# Minibinder design against Pseudomonas dihydrofolate reductase

Target, Pseudomonas dihydrofolate reductase: MHNLCLIAAFGNNGQVGLNKQLPWDLPEELKHFKDTTLKSTVIMGRETFQSIGFPLPNRNNIVISSKLTYLPGVTIFRTLDDALESVKSHPRVFVIGGPSLWQEALDKADHLVLSEVNYDGEADVSLPESFFEGVRKDFVIKVVRHKPEFTATFWTRARPV

Starting binder, 63 residues: VSVEEAKTEADKEVVRLARKAQKRYKGIKIFLDDNGVEVKLSGEEDSSDDWNKLVDIFEKGEQ

The site centers on a target strand running from V140 to K147. Beside it lie the target's F154, H111 and H32, with charged residues such as R92 around the rim. The starting binder pairs its second strand with the target's, backbone to backbone, through V39 and L41. Its second helix lays W51, L54, V55 and F58 over the surface around target V143 and F154.

Nothing here has been made or measured, so every structure and every effect on binding is a prediction.

## S47T and F58Y

The first candidate combines S47T and F58Y, and is predicted to bind much more tightly than the starting binder. In the binder's loop, T47 keeps the hydrogen bond that serine makes to target R145. On the second helix, Y58 still lies against target K142 and F154 but trades V143 for T156. Binder D11 gains a salt bridge with target K142, while binder E62 loses its contacts. Tyrosine's hydroxyl may suit this partly polar patch, though the changes cannot be credited separately. Both are carried forward.

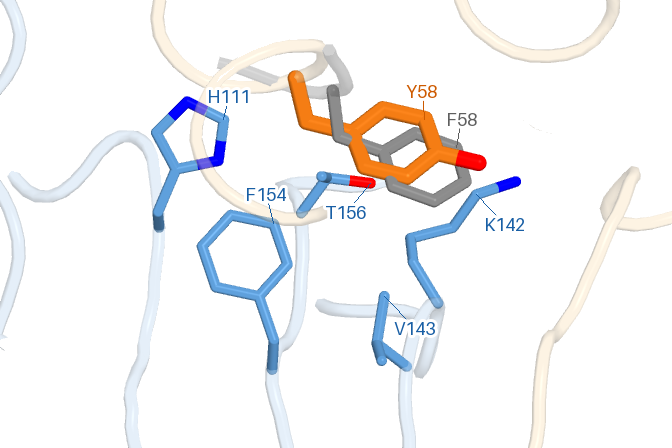
F58Y beside target H111, K142, V143, F154 and T156, with the old side chain gray, the new one orange and target residues blue. Throughout, dashed lines are the polar contacts of just the one model drawn; the description keeps to bonds found in a majority of the models.

## D46Y, T47Y, Y58L and Q63Y

With D46Y, T47Y, Y58L and Q63Y, predicted affinity falls far below that of the best design so far. No reliable binding position emerges. The changes remove the small polar groups with which binder D46 and T47 hold target R145, along with the ring at binder position 58. Any of these losses could matter, and the set is dropped.

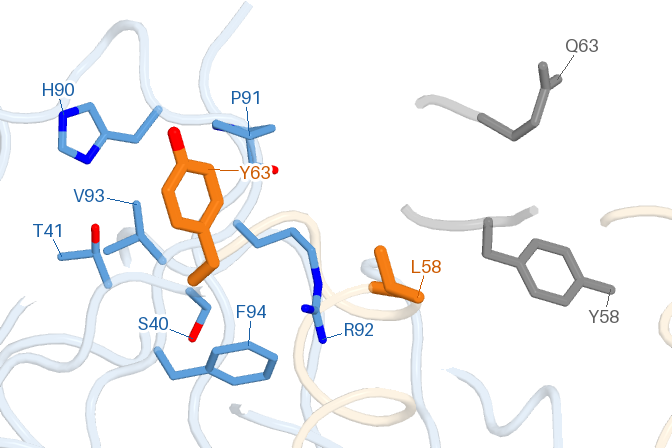
Y58L and Q63Y overlaid on the earlier design's pose, with target H90, P91, R92 and F94.

## E38L

E38L, on the binder's second strand, is computed to be favorable. The glutamate rests against target I141 and V144, whereas leucine contacts I141 and K142. A nonpolar side chain is probably a better neighbor for the target's isoleucine than a charged one, which prefers to stay in water. This candidate becomes the best design so far.

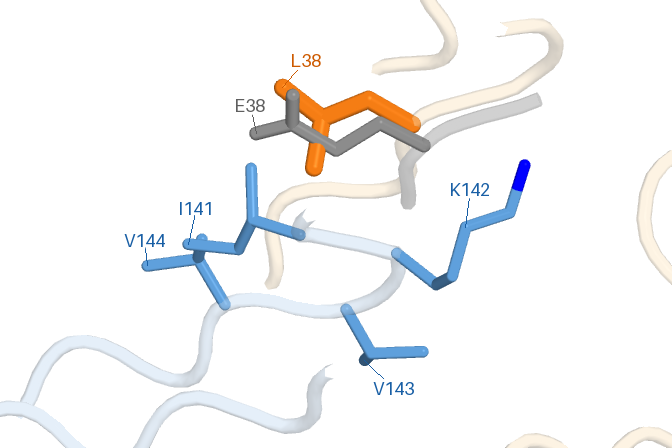
E38L against target strand residues I141 to V144.

## E62K and Q63Y

Predicted binding is essentially unchanged by E62K and Q63Y at the binder's C-terminal end. Binder E62 has no consistent partner in this design, and lysine only grazes target H2, N3 and R159. The tyrosine gives up Q63's contact with target T156 and finds no replacement. Neither new side chain engages the target firmly, and neither is kept.

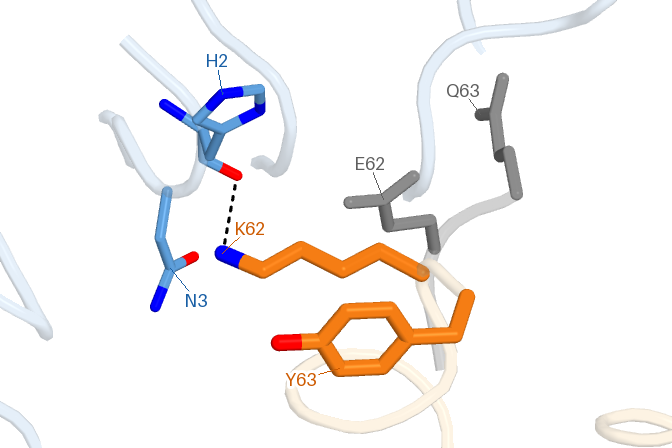
E62K and Q63Y near target H2 and N3, with the old binder overlaid on the new pose.

## V37A and Y58F

The pair V37A and Y58F is computed to be strongly unfavorable. The complex is too uncertain to read new contacts from. Binder V37 bonds to target K142 through its backbone, which alanine could also do, but alanine is less inclined to form a strand. Y58F removes the hydroxyl, although the starting binder does dock with phenylalanine there. The cause is unresolved, and both are discarded.

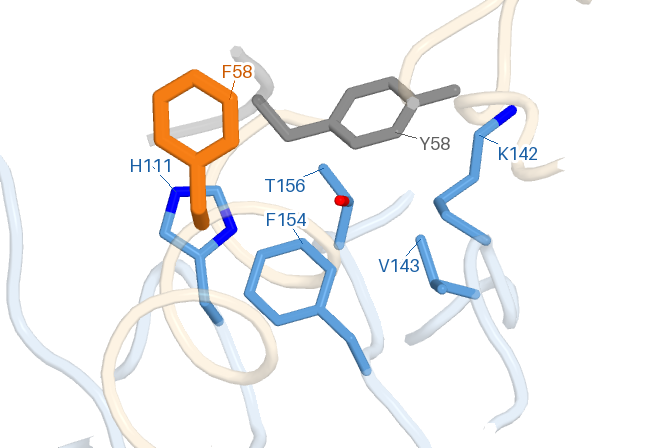
Y58F overlaid on the earlier design's pose, among target H111, K142, V143, F154 and T156.

## L41H and Y58W

A candidate carrying L41H and Y58W is predicted to bind far more weakly. It has no dependable placement on the target. Binder L41 pairs with the backbone of target V144 and H146 and leans on R145, while binder Y58 covers target K142, V143 and F154. A polar ring at the first position or a larger ring at the second might disturb that fit. Neither is retained.

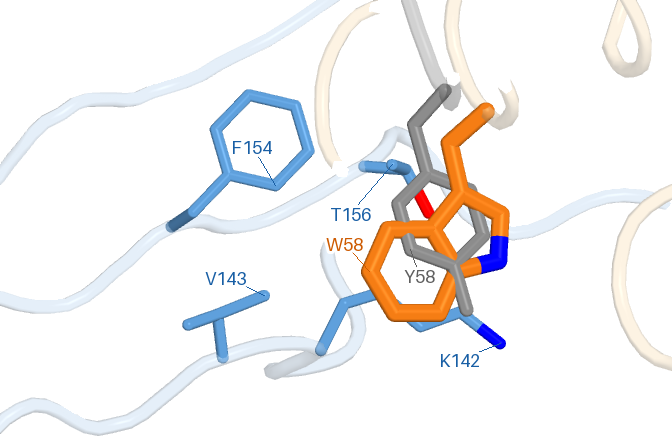
Y58W with target K142, V143, F154 and T156.

## L41I

On its own, L41I makes predicted binding much weaker. The binder no longer docks convincingly. Isoleucine is the same size as leucine but branches closer to the backbone, and it usually suits a strand. Leucine's contacts with target V144, R145 and H146 do not explain so large an effect. The best design so far keeps L41.

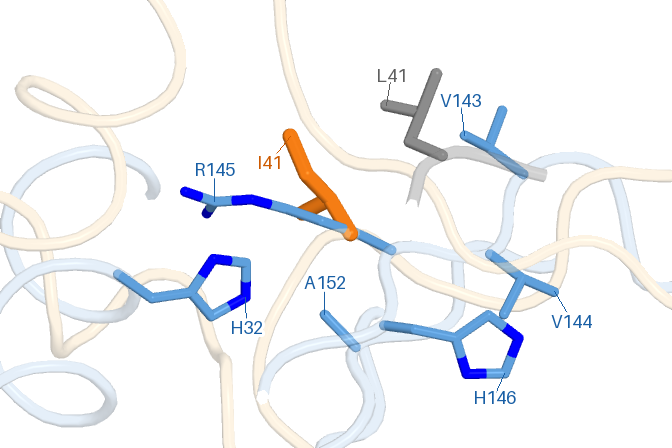
L41I overlaid on the earlier design's pose, near target H32, V143 to H146 and A152.

## N35Y, L41Y, E45L and E62L

Predicted binding is reduced when N35Y, L41Y, E45L and E62L are made together. Binder Y35 preserves the contacts with target V140 and K142. Binder Y41 keeps the strand pairing and adds target V143, and binder S48 gains a hydrogen bond to target R145. Like the glutamates they replace, the new leucines find no lasting partner. Exposing nonpolar surface without burying it may be a cost, but the contacts show no clear cause. The set is left behind.

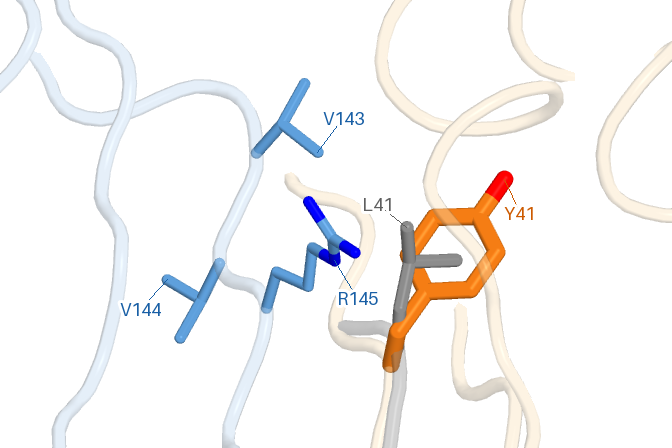
L41Y beside target V143, V144 and R145.

## L41M and L54R

L41M with L54R brings a steep fall in predicted affinity. The binder's position becomes uncertain. Binder L54 sits on target V143, so arginine would bring a charge onto a nonpolar spot flanked by the target's positive K142 and R145. That is a plausible penalty, though the flexible methionine could also contribute. Both leucines stay for the next candidate.

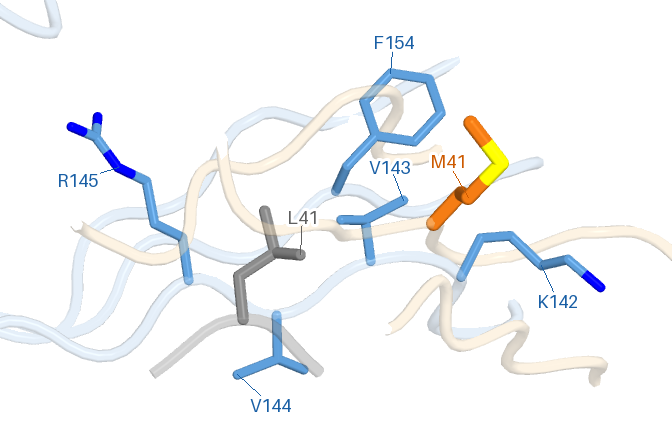
L41M overlaid on the earlier design's pose, with target K142 to R145 and F154.

## D11S and Q63S

For D11S and Q63S together, predicted binding is greatly reduced. No trustworthy complex is obtained. Serine cannot reproduce the salt bridge from D11, on the binder's first helix, to target K142. It also has less reach than binder Q63, which contacts target T156. The lost charge pair is a reasonable suspect but is not isolated, and neither change is adopted.

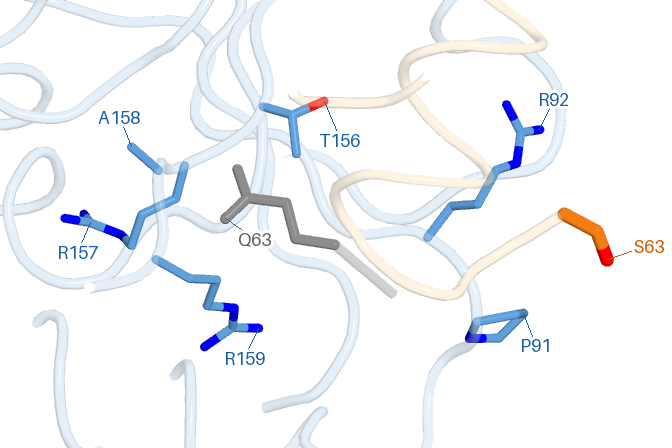
Q63S overlaid on the earlier design's pose, near target P91, R92 and T156 to R159.

## S42H

S42H leaves predicted affinity about where it is. Located in the loop after the binder's second strand, histidine keeps serine's contact with target H146 and adds a hydrogen bond to it. Such a bond at the edge of an interface may do little more than replace one to water. Serine is retained.

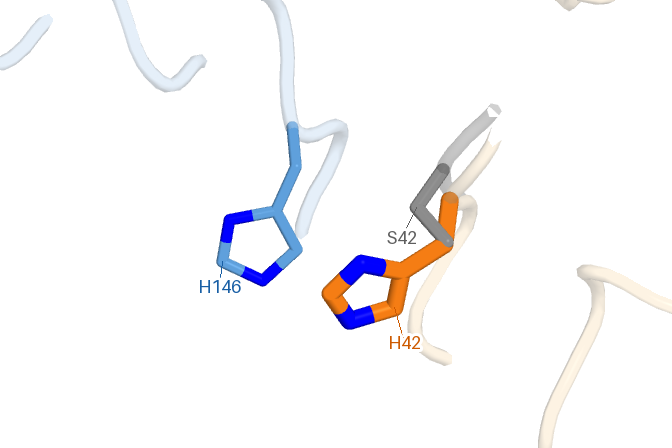
S42H next to target H146.

## N35V and G43S

The loop changes N35V and G43S are computed to be roughly neutral. Binder V35 still touches target V140 but loses the backbone hydrogen bond to K142. Where glycine only brushes target H146, binder S43 pairs with its backbone and also contacts K147. Binder L41 picks up target V143, and binder S42 lets go of target H146. Gains and losses may cancel, and the best design so far stands.

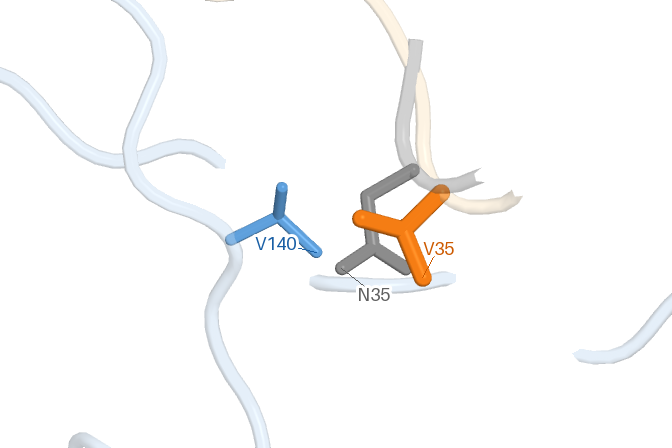
N35V beside target V140.

## K40M and Y58V

Predicted binding is far weaker with K40M and Y58V. Binder position 40 makes only glancing contact as either lysine or methionine. Binder V58 still reaches target K142 and F154 but no longer V143. Further along the helix, binder E59 moves from target F154 to H111, and binder E62 meets target T156. Valine covers less surface than tyrosine and is less suited to a helix, making it the likelier cause. The pair is dropped.

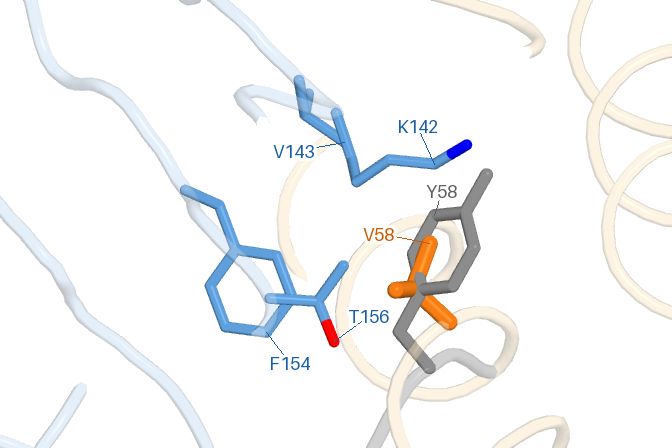
Y58V among target K142, V143, F154 and T156.

## L41I and E59I

When L41I is combined with E59I, predicted affinity rises. Binder I41 makes the same contacts as leucine. On the second helix, E59 touches only target F154, whereas I59 nestles among N3, C5, H111 and F154. Binder D56 also gains a salt bridge with target R92.

L41I alone is strongly unfavorable in the predictions for this same background, so the gain points to E59I, which probably fills a partly nonpolar hollow better than a carboxylate can. Both changes enter the best design so far.

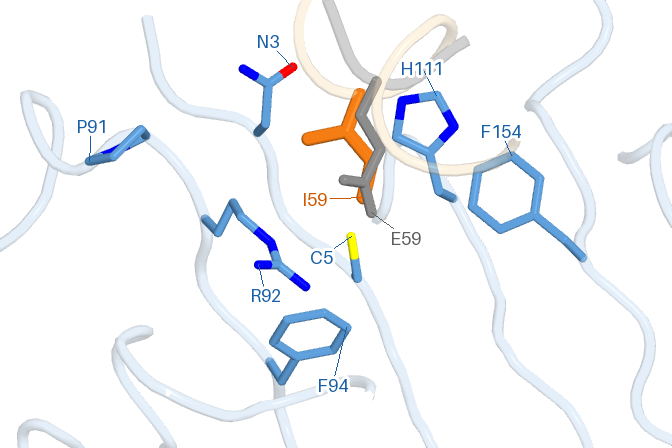
E59I surrounded by target N3, C5, R92, H111 and F154.

## E62Q

E62Q is computed to be highly unfavorable. In the best design so far, binder E62 rests on target H111, but with glutamine the binder has no well-defined position. The change removes a negative charge while keeping nearly the same shape. Because E62 forms no salt bridge with the target, the contacts leave the size of the loss unexplained. The change is not kept.

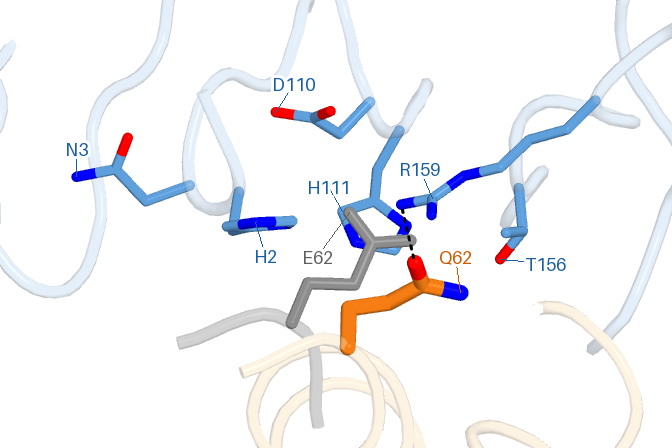
E62Q near target N3, D110, H111, T156 and R159.

## L38H and V39Y

With L38H and V39Y in its second strand, the binder is predicted to bind much more weakly. The strand pairing slips. Binder V39 pairs with target K142 and V144, but Y39 pairs with V144 and H146. Binder H38 likewise leaves target I141 and K142 for V144, and binder N35 and V37 lose their backbone bonds to target K142. The bulky tyrosine or the loss of a nonpolar partner for target I141 may drive this shift. Both changes are set aside.

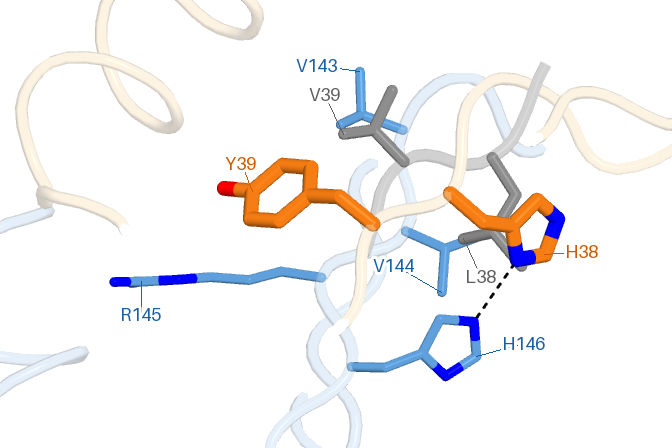
V39Y and L38H along target V143 to H146, with the old binder overlaid on the new pose.

## K20E, K40E, G61A and E62S

Predicted binding is improved by K20E, K40E, G61A and E62S. Binder S62 hydrogen-bonds to target N3 and H111, where glutamate simply rests against H111. Binder positions 20 and 61 have no regular target contact before or after, and position 40 loosens its contact with target V144. Binder D46 loses its salt bridge to target R145, and binder W51 its contact with target V113.

The serine's bonds may help, alanine may steady the helix, and the new glutamates may suit a site rich in lysine and arginine. No change is isolated, and all four are carried forward.

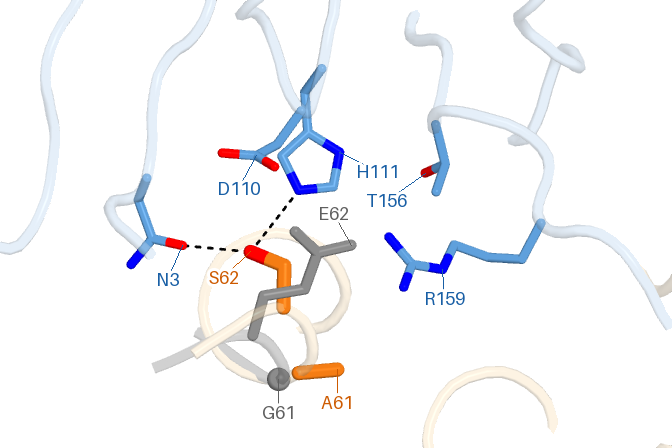
E62S and G61A near target N3, D110, H111, T156 and R159.

## I41P

Predicted affinity drops sharply with I41P. Proline has no backbone NH and fits a strand poorly, which probably explains why the pairing with target V144 and H146 disappears. It touches only target V143. The binder's following residues also rearrange: D46 switches from target K31 to R145, T47 loses its bond to target R145, and S48 loses its bond to target K31. Isoleucine stays.

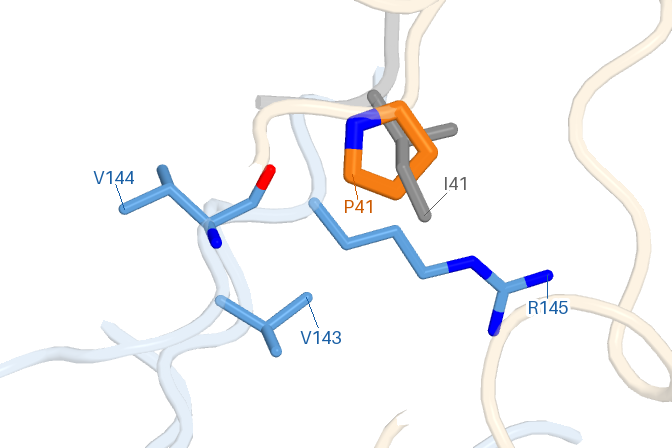
I41P beside target V143, V144 and R145.

## The final design

The best design overall is the candidate that adds K20E, K40E, G61A and E62S, and it also carries E38L, L41I, S47T, F58Y and E59I. It is predicted to bind much more tightly than the starting binder, with a confidently modelled interface.

Final sequence: VSVEEAKTEADKEVVRLAREAQKRYKGIKIFLDDNGVLVEISGEEDTSDDWNKLVDIYIKASQ

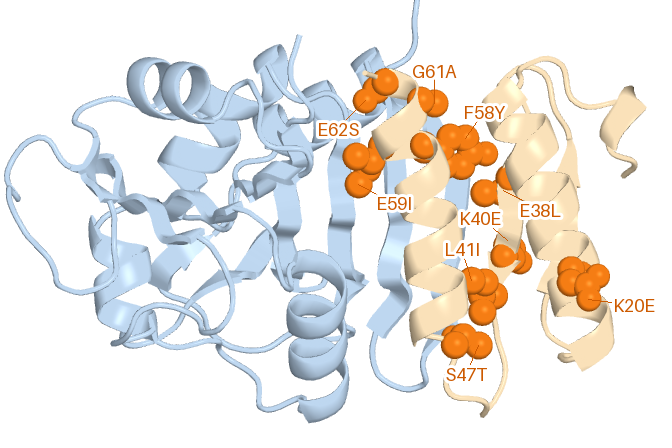
The final complex, with the target pale blue, the binder pale orange and side chains that differ from the start shown as orange spheres.

## What this target wants

The predictions favor a binder strand held in register with target K142, V144 and H146 through the backbone of binder positions 39 and 41. Binder position 38 does better with leucine than glutamate beside target I141. Position 41 is sensitive to context, with isoleucine accepted only in the company of E59I.

They also favor a helix that covers target V143 and F154 with nonpolar and aromatic side chains. Binder W51 reaches broadly from target H32 to F154, supported by L54 and V55, although none of these is varied alone. Every candidate replacing binder Y58 has weaker predicted binding, always alongside other changes. Isoleucine at binder position 59 suits the hollow by target C5, H111 and F154.

At the rim, the favored design uses acids and small hydroxyl groups. Binder D11, D46 and D56 pair with target K142, K31 and R92, respectively. Binder T47 and S48 hold target R145, and binder S62 bonds to target N3 and H111.

The predictions argue against proline in the paired strand and against glutamine at binder position 62. With less certainty, they disfavor bulky changes that shift the strand's register, a positive charge over target V143, loss of the acid at binder position 11, and nonpolar side chains that find nothing to cover.